Side-chain changes in a minibinder against an Mlr4354-like protein

The binder covered a face of the Mlr4354-like protein from Hyphomicrobiales where strands bearing aromatic and charged side chains are bordered by loops. It had 67 residues and met this face mainly through its second and fourth helices. All structures and binding changes described here were computed, not observed in experiments.

Target sequence: MVAFSATPVVAQEVKLLQKFNDWAAYVSQGSPKVCFAVSQPRKSLPRNVRRGPIYFYTSDYPSDKIAGEISVKMGYPFPPGGKVTVTIGSDSFELFTKDEGAFVEKPEDEAKLVEALKAGSAMTIKGRSARGTNTTDEYSLSGTSSAIERAAKECTPEAG

Starting binder sequence: EEEELLELADLPDDAPASEAERVYRRAGRLMRGSRFRDSPLGRALYMLVDLKYGYIVVFRPLRRARQ

A model of the two together, with the target as the first chain:
Amino acid sequence: MVAFSATPVVAQEVKLLQKFNDWAAYVSQGSPKVCFAVSQPRKSLPRNVRRGPIYFYTSDYPSDKIAGEISVKMGYPFPPGGKVTVTIGSDSFELFTKDEGAFVEKPEDEAKLVEALKAGSAMTIKGRSARGTNTTDEYSLSGTSSAIERAAKECTPEAG
Amino acid sequence: EEEELLELADLPDDAPASEAERVYRRAGRLMRGSRFRDSPLGRALYMLVDLKYGYIVVFRPLRRARQ
């Protein structure tokens, strides 16, 4: 994982909470407040292909009681109707695409994917760009559960 | 260029989806510059723009459609 350096001069709207191996937890106190766990692939194929930023997020938006939303930024635009496949162990999930991102349509599938992230050790994400390039990104899930839990804690109202 | 990312990250959370899409595409173009790609600040600001886009364009609309 590329280490996200603590940046005290980052705009006040994004703060690193903690790194957990290959995942990191952050909060933004902006509008809306969002807490998220994020990672980047440890390996991306093919090599030497121009791509924008590549990230996988789980995010909580407490103002709307939105929790565990998954988004993947693939760093390329998709063809119309393009899909992305996420594989964790024996579990496989199909994500719909918009612009350069991929998202989970059904809430039951999103909940299952979050549970797979916490239980798994590695994740493979496959997509195809509008230009026709098939990509494979491999993520480590070392630290994923801790990062997700840390982000959730930050966006949970204080319990009595 | 950092000021421009800050302005883009300031998009109101109730902005129309079309405006959020425009902001997102603009941020993507800025990130393709070498200076921003290798900047920890630029990457952090891009993540914020990313998540605000997701909130406006994807997560809230999906949540409403699921209801």
């Amino acid at each position: 994982m590329v280490a996200f350096s603590a940046t005290p001069v980052v705009a006040q709207e994004v703060k690193l909470l903690q790194k957990f191996n290959d995942w990191a937890a952050y909060v933004s106190q902006g509008s809306p407040k969002v807490c998220f766990a994020v990672s980047q692939p440890r390996k991306s194929l093919p090599r030497n292909v121009r791509r924008g930023p590549i990230y996988f997020y789980t995010s909580d938006y407490p103002s709307d009681k939105i929790a565990g939303e998954i988004s993947v930024k693939m760093g390329y635009p998709f063809p119309p109707g393009g899909k992305v496949t996420v594989t964790i162990g024996s579990d496989s999930f199909e994500l719909f695409t918009k612009d350069e991102g991929a998202f989970v349509e059904k809430p039951e599938d999103e909940a299952k994917l979050v549970e797979a992230l916490k239980a798994g050790s590695a994740m493979t994400i496959k997509g195809r760009s509008a230009r026709g390039t098939n990509t494979t990104d491999e993520y480590s899930l070392s630290g994923t559960s801790s990062a997700i839990e840390r982000a959730a804690k930050e966006c949970t109202p204080e319990a009595g | 260029e950092e000021e421009e990312l800050l302005e883009l990250a300031d998009l109101p959370d109730d902005a129309p989806a079309s405006e959020a899409e425009r902001v997102y595409r603009r941020a993507g173009r800025l990130m393709r510059g070498s200076r921003f790609r290798d900047s920890p600040l630029g990457r952090a600001l891009y993540m914020l723009v990313d998540l605000k886009y997701g909130y406006i364009v994807v997560f809230r609309p999906l949540r409403r459609a699921r209801q």

Each variant was made from, and compared with, the best design so far, called the incumbent.

The first variant combined D13P and L41E. The binder's loop residue D13 had rested against target S31 and P32, hydrogen-bonding to the serine, while L41 in the fourth helix touched target V10. The pair was predicted to benefit binding and was carried forward. P13 still lay against both loop residues, and E41 made no lasting contact. Proline may have stiffened the binder's loop, but neither mutation was tested alone.

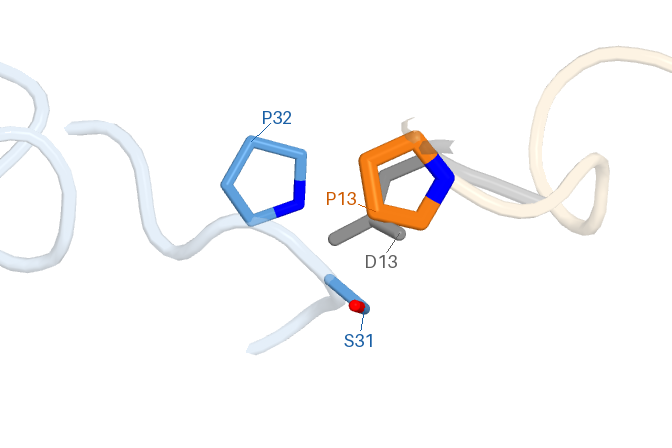
D13P beside target S31 and P32, with the old side chain gray, the new one orange and target residues blue. Dashes in these pictures mark polar contacts in a single prediction; the description keeps to bonds found in a majority of the models.

The next variant paired L6F, at a first-helix position without steady target contact, with Y24E, where the second-helix tyrosine had hydrogen-bonded to target K73. With these mutations, predicted engagement was greatly impaired. The binder could not be placed reliably, so no new contacts could be read. Glutamate might have been too short to replace the tyrosine, although L6F could also have been responsible.

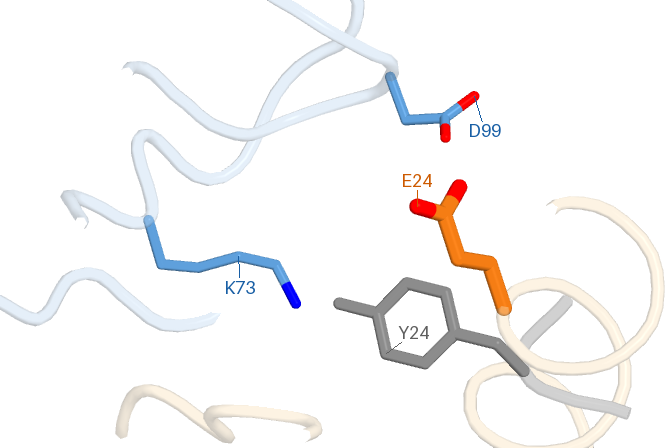
Y24E laid onto the earlier design's pose, with target K73 and D99.

D10Y replaced a first-helix aspartate that only grazed target Q12. Its computed effect was to reduce binding sharply, and no dependable complex emerged. So faint an original contact did not explain the loss.

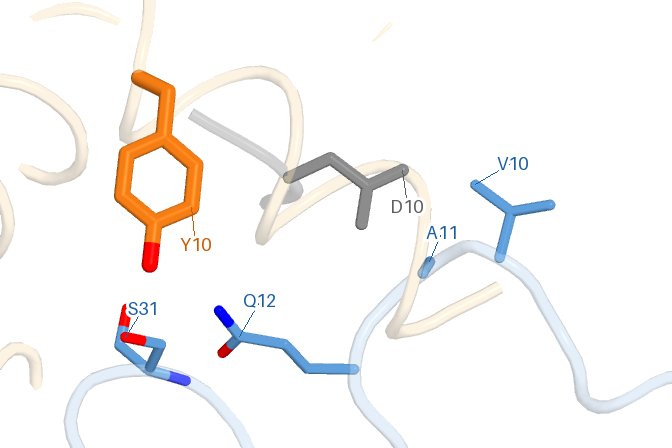
D10Y laid onto the earlier design's pose, with target V10, A11, Q12 and S31.

M47E changed a fourth-helix methionine nestled among target Y26, F36, V38, Y55 and Y57. In the model, it left the binder far worse at binding. The binder sat differently, with E47 against target P53 and Y55 and forming a salt bridge to K73. The largely aromatic patch probably suited a flexible, nonpolar side chain much better than a charge, which is costly to remove from water.

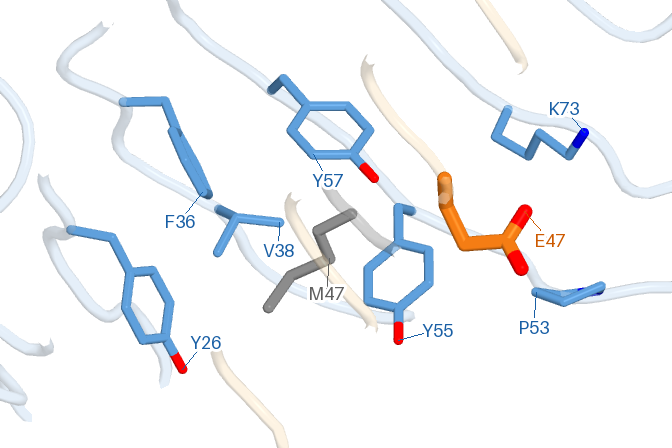
M47E with target Y26, F36, V38, P53, Y55, Y57 and K73.

One helical turn along, L51S replaced a leucine lying against target F36 and Y57. This variant looked like a much poorer binder than the incumbent in the prediction, and its placement was uncertain. Small, polar serine presumably could not cover the rings as leucine had.

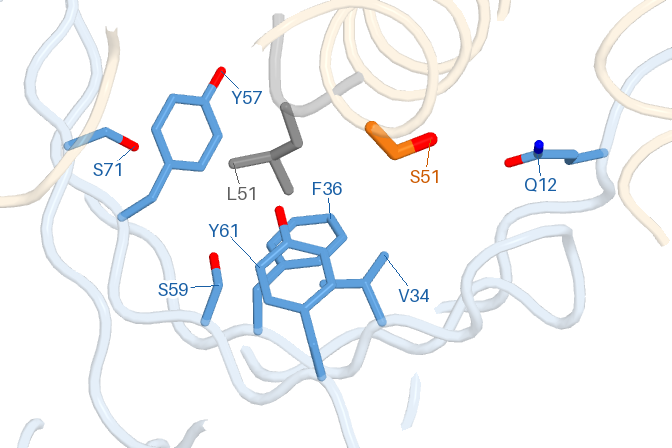
L51S laid onto the earlier design's pose, with target residues including F36 and Y57.

V57F enlarged a fourth-helix valine that leaned on target K98. The mutation was predicted to be detrimental to binding. Phenylalanine barely reached the lysine, and the salt bridge from binder E21 to that lysine disappeared, although binder L51 and F59 gained contacts with target Y61. The ring apparently fitted here less well than compact valine.

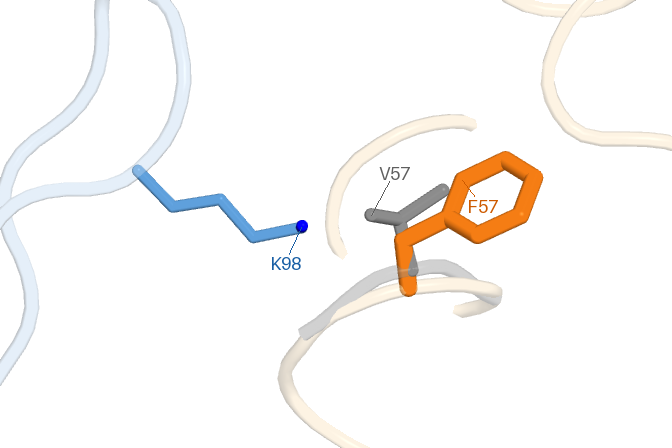
V57F beside target K98.

D10V returned to the binder aspartate that brushed target Q12. With valine there, modelled engagement was severely impaired, and the binder had no convincing position. Valine favors helices poorly, and aspartate may have supported the local fold in this incumbent, but the contacts offered no explanation.

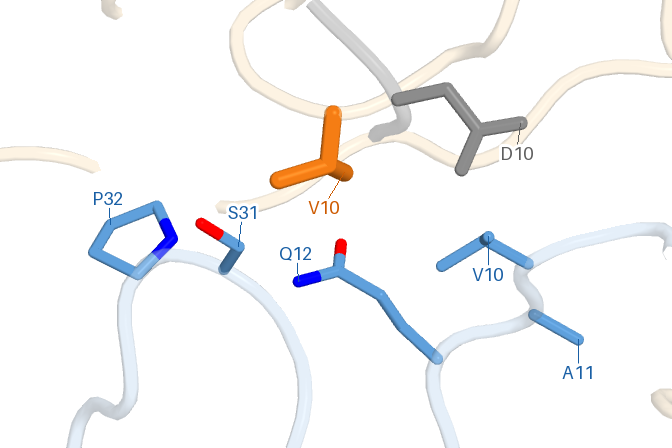
D10V with target V10, A11, Q12, S31 and P32.

D50I removed a fourth-helix aspartate that hydrogen-bonded to target Y57 and formed a salt bridge with target K73. The computed result was weaker binding. Isoleucine touched both residues but could make neither polar bond, and binder Y24 also lost its hydrogen bond to K73. Nonpolar contact seemed an inadequate substitute for this polar network.

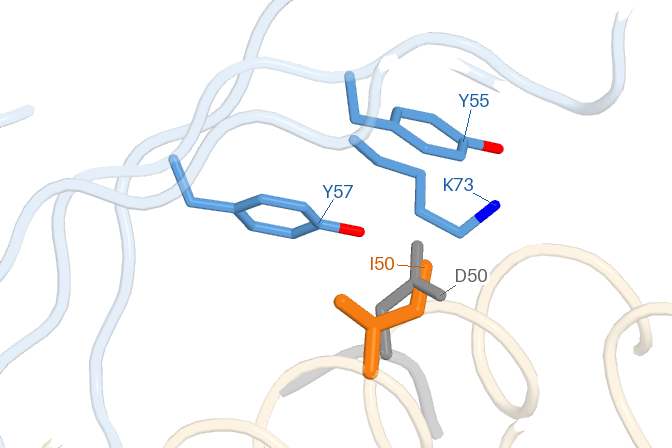
D50I with target Y55, Y57 and K73.

D50M exchanged the same partner of target Y57 and K73 for methionine. In the model, this left the binder far worse at binding, with no trustworthy bound arrangement. Both replacements pointed to a need for the carboxylate, though why methionine fared worse remained unclear.

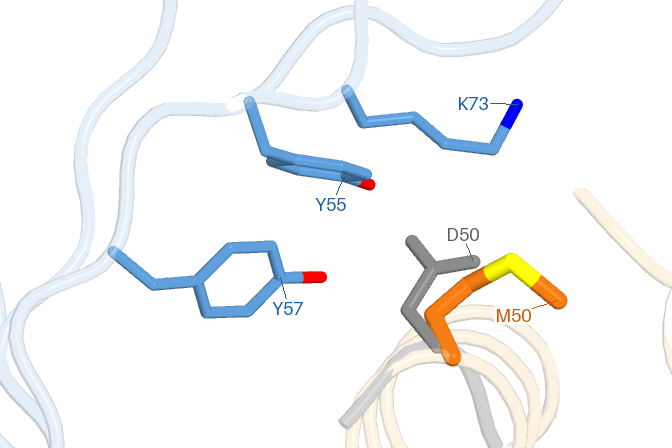
D50M with target Y55, Y57 and K73.

G54I added a side chain at a fourth-helix glycine that had no steady contact with the target. The variant looked like a better binder in the prediction and became the incumbent. I54 settled against target S71 and F103, while binder V58 lost its contacts with target F96 and K98. Isoleucine probably filled vacant space, and replacing flexible glycine may also have steadied the helix.

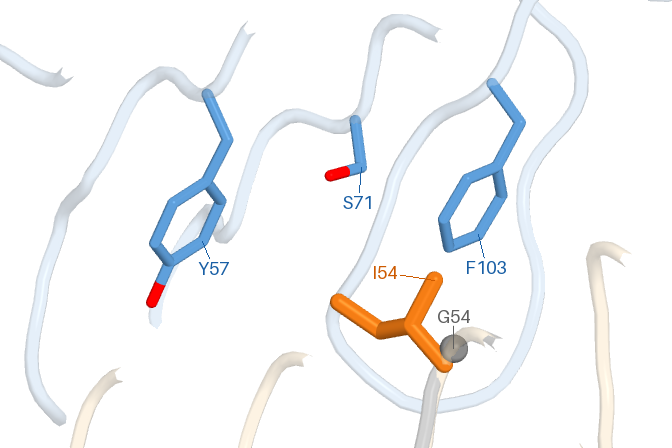
G54I with target Y57, S71 and F103.

F59I altered a fourth-helix phenylalanine resting on target Y61 and E69. Relative to the new incumbent, it was predicted to harm binding. Isoleucine kept both partners, but binder E2 and L6 lost touch with target V10 and E13. A broad ring may have covered the site more fully, although the local contacts did not settle the matter.

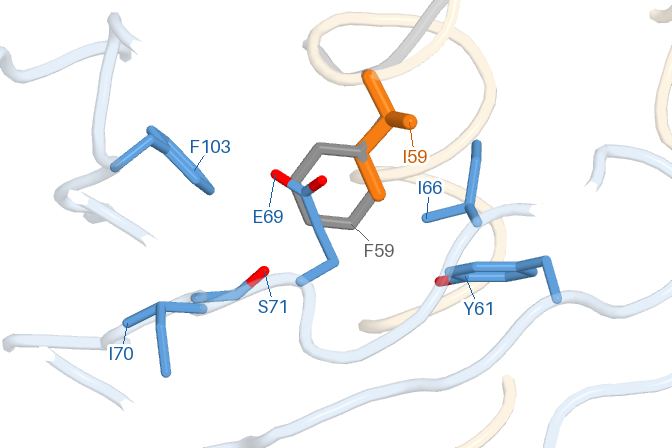
F59I with target residues including Y61, E69 and F103.

G28R replaced a second-helix glycine that lacked any persistent target contact. With arginine there, predicted engagement was enhanced, and the mutation was kept. R28 lay against target P53 and formed a salt bridge with target E100, while binder I54 gained contact with target K73. Arginine plausibly suited this spot because its long stem could meet the proline while its charged tip reached the glutamate.

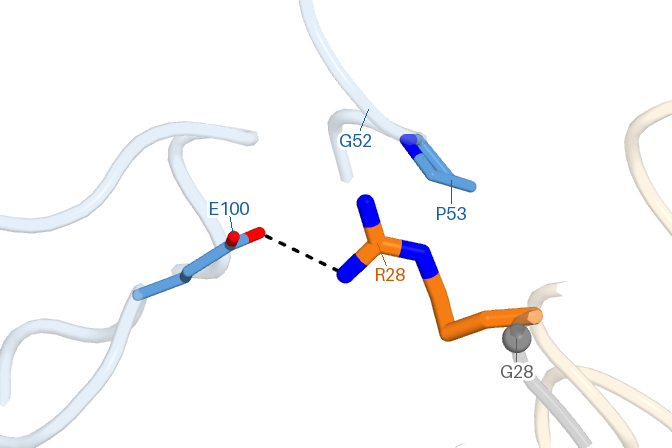
G28R with target G52, P53 and E100.

D10L revisited the first-helix aspartate, which in this incumbent had no regular target partner. In effect, it left computed binding about as it was, and it was not adopted. Leucine only skimmed target E13. It favors helices more than tyrosine or valine does, but the incumbent had also acquired I54 and R28 since those were tried, so the tolerance could have come from either the side chain or the background.

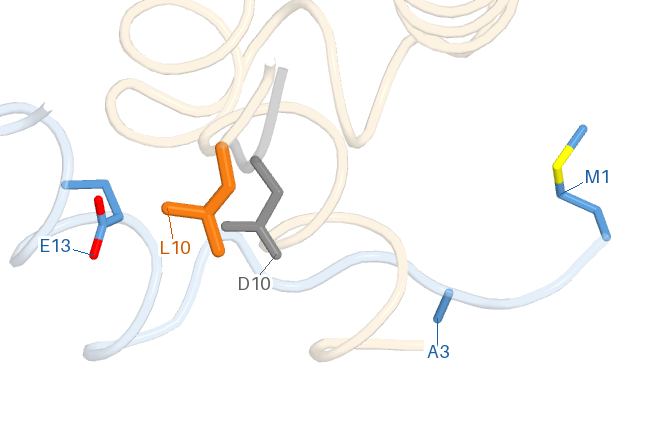
D10L with target M1, A3 and E13.

K52S shortened a fourth-helix lysine in marginal contact with target S31. In the model, it left the binder much worse at binding. Serine found no steady partner, and contacts from binder R28 to target P53, A44 to Y26 and V58 to K98 vanished as others formed. Lysine may have supported the helix or its seating, since its own light contact hardly accounted for the loss.

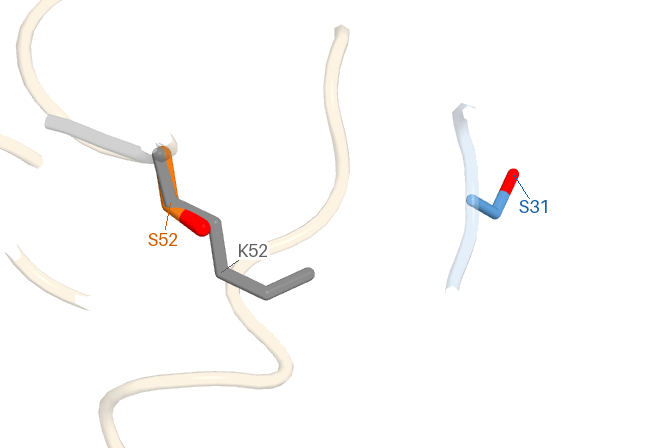
K52S beside target S31.

L45M and V58L came together in the fourth helix, where L45 had grazed target V14 and V58 had rested on target K98 and F103. The variant looked like a weaker binder than the incumbent in the prediction. M45 reached target V10 and E13, and L58 kept the valine's partners, but binder R63 lost its salt bridge to target D64 and binder R66 its hydrogen bond to the backbone of target E105. The helix end may have shifted, though neither mutation could be singled out.

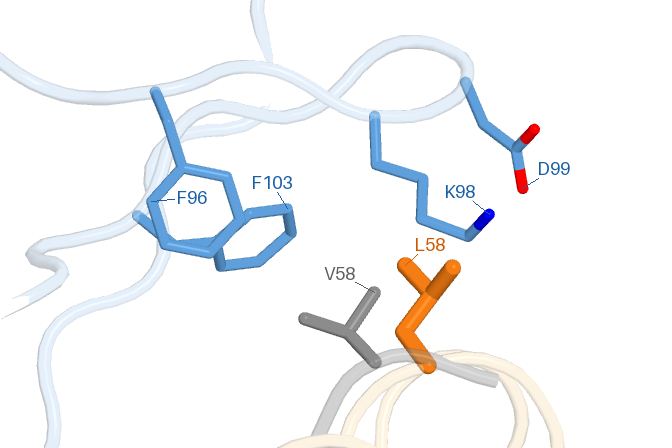
V58L with target F96, K98, D99 and F103.

V58Y changed only the valine that touched target K98 and F103. It was predicted to be unfavorable for binding. Tyrosine kept those neighbors and added target F96, and binder Y24 and R25 gained bonds to target E100. However, binder Y53, R63 and R66 lost interactions with target D99, D64 and P107, respectively. As may have happened with leucine, extra bulk seemed to disturb the helix's seating.

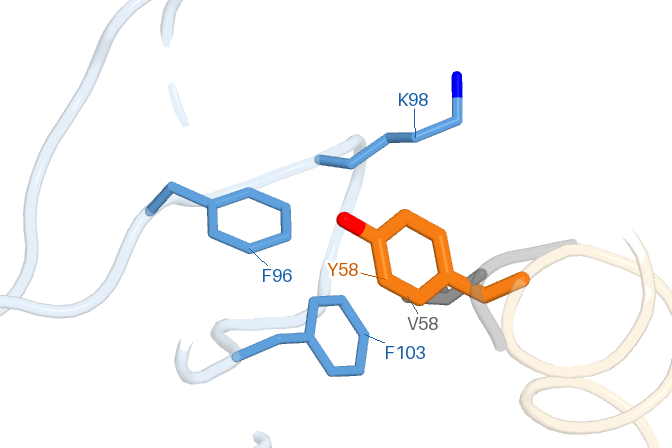
V58Y with target F96, K98 and F103.

The best design overall carried D13P, L41E, G54I and G28R. It was predicted to bind far better than the starting design, with a confidently modelled interface.

Final binder sequence: EEEELLELADLPPDAPASEAERVYRRARRLMRGSRFRDSPEGRALYMLVDLKYIYIVVFRPLRRARQ

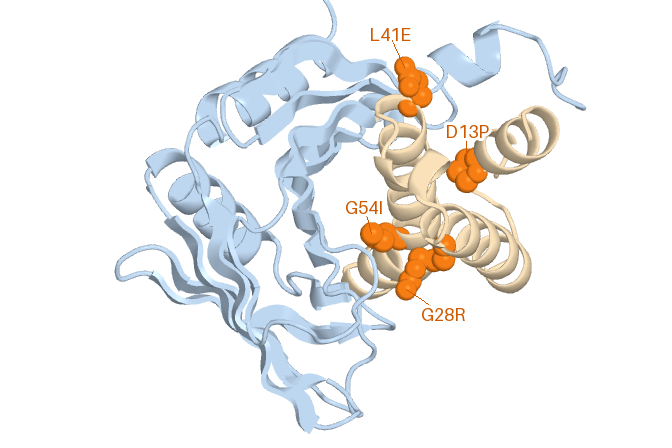
The final complex, with the target pale blue, the binder pale orange and side chains that differ from the start as orange spheres.

The predictions favored an interface carried by the binder's fourth helix, with nonpolar M47 and L51 over target F36 and Y57, and I54 against target S71 and F103. Further along, they preferred compact valines at binder positions 57 and 58 and an aromatic ring at 59. Polar target groups called for matching partners: binder D50 for target Y57 and K73, binder R28 for target E100, and possibly binder Y24 for K73. Lysine was worth retaining at binder position 52, while P13 and E41 were supported only as a pair.

The changes to avoid in the binder, by these predictions, were a negative charge at 47, serine at 51 or 52, a nonpolar residue at 50, added bulk at 57 or 58, and tyrosine or valine at 10. Larger side chains paid off where they replaced helical glycines and reached a chemically compatible part of the target.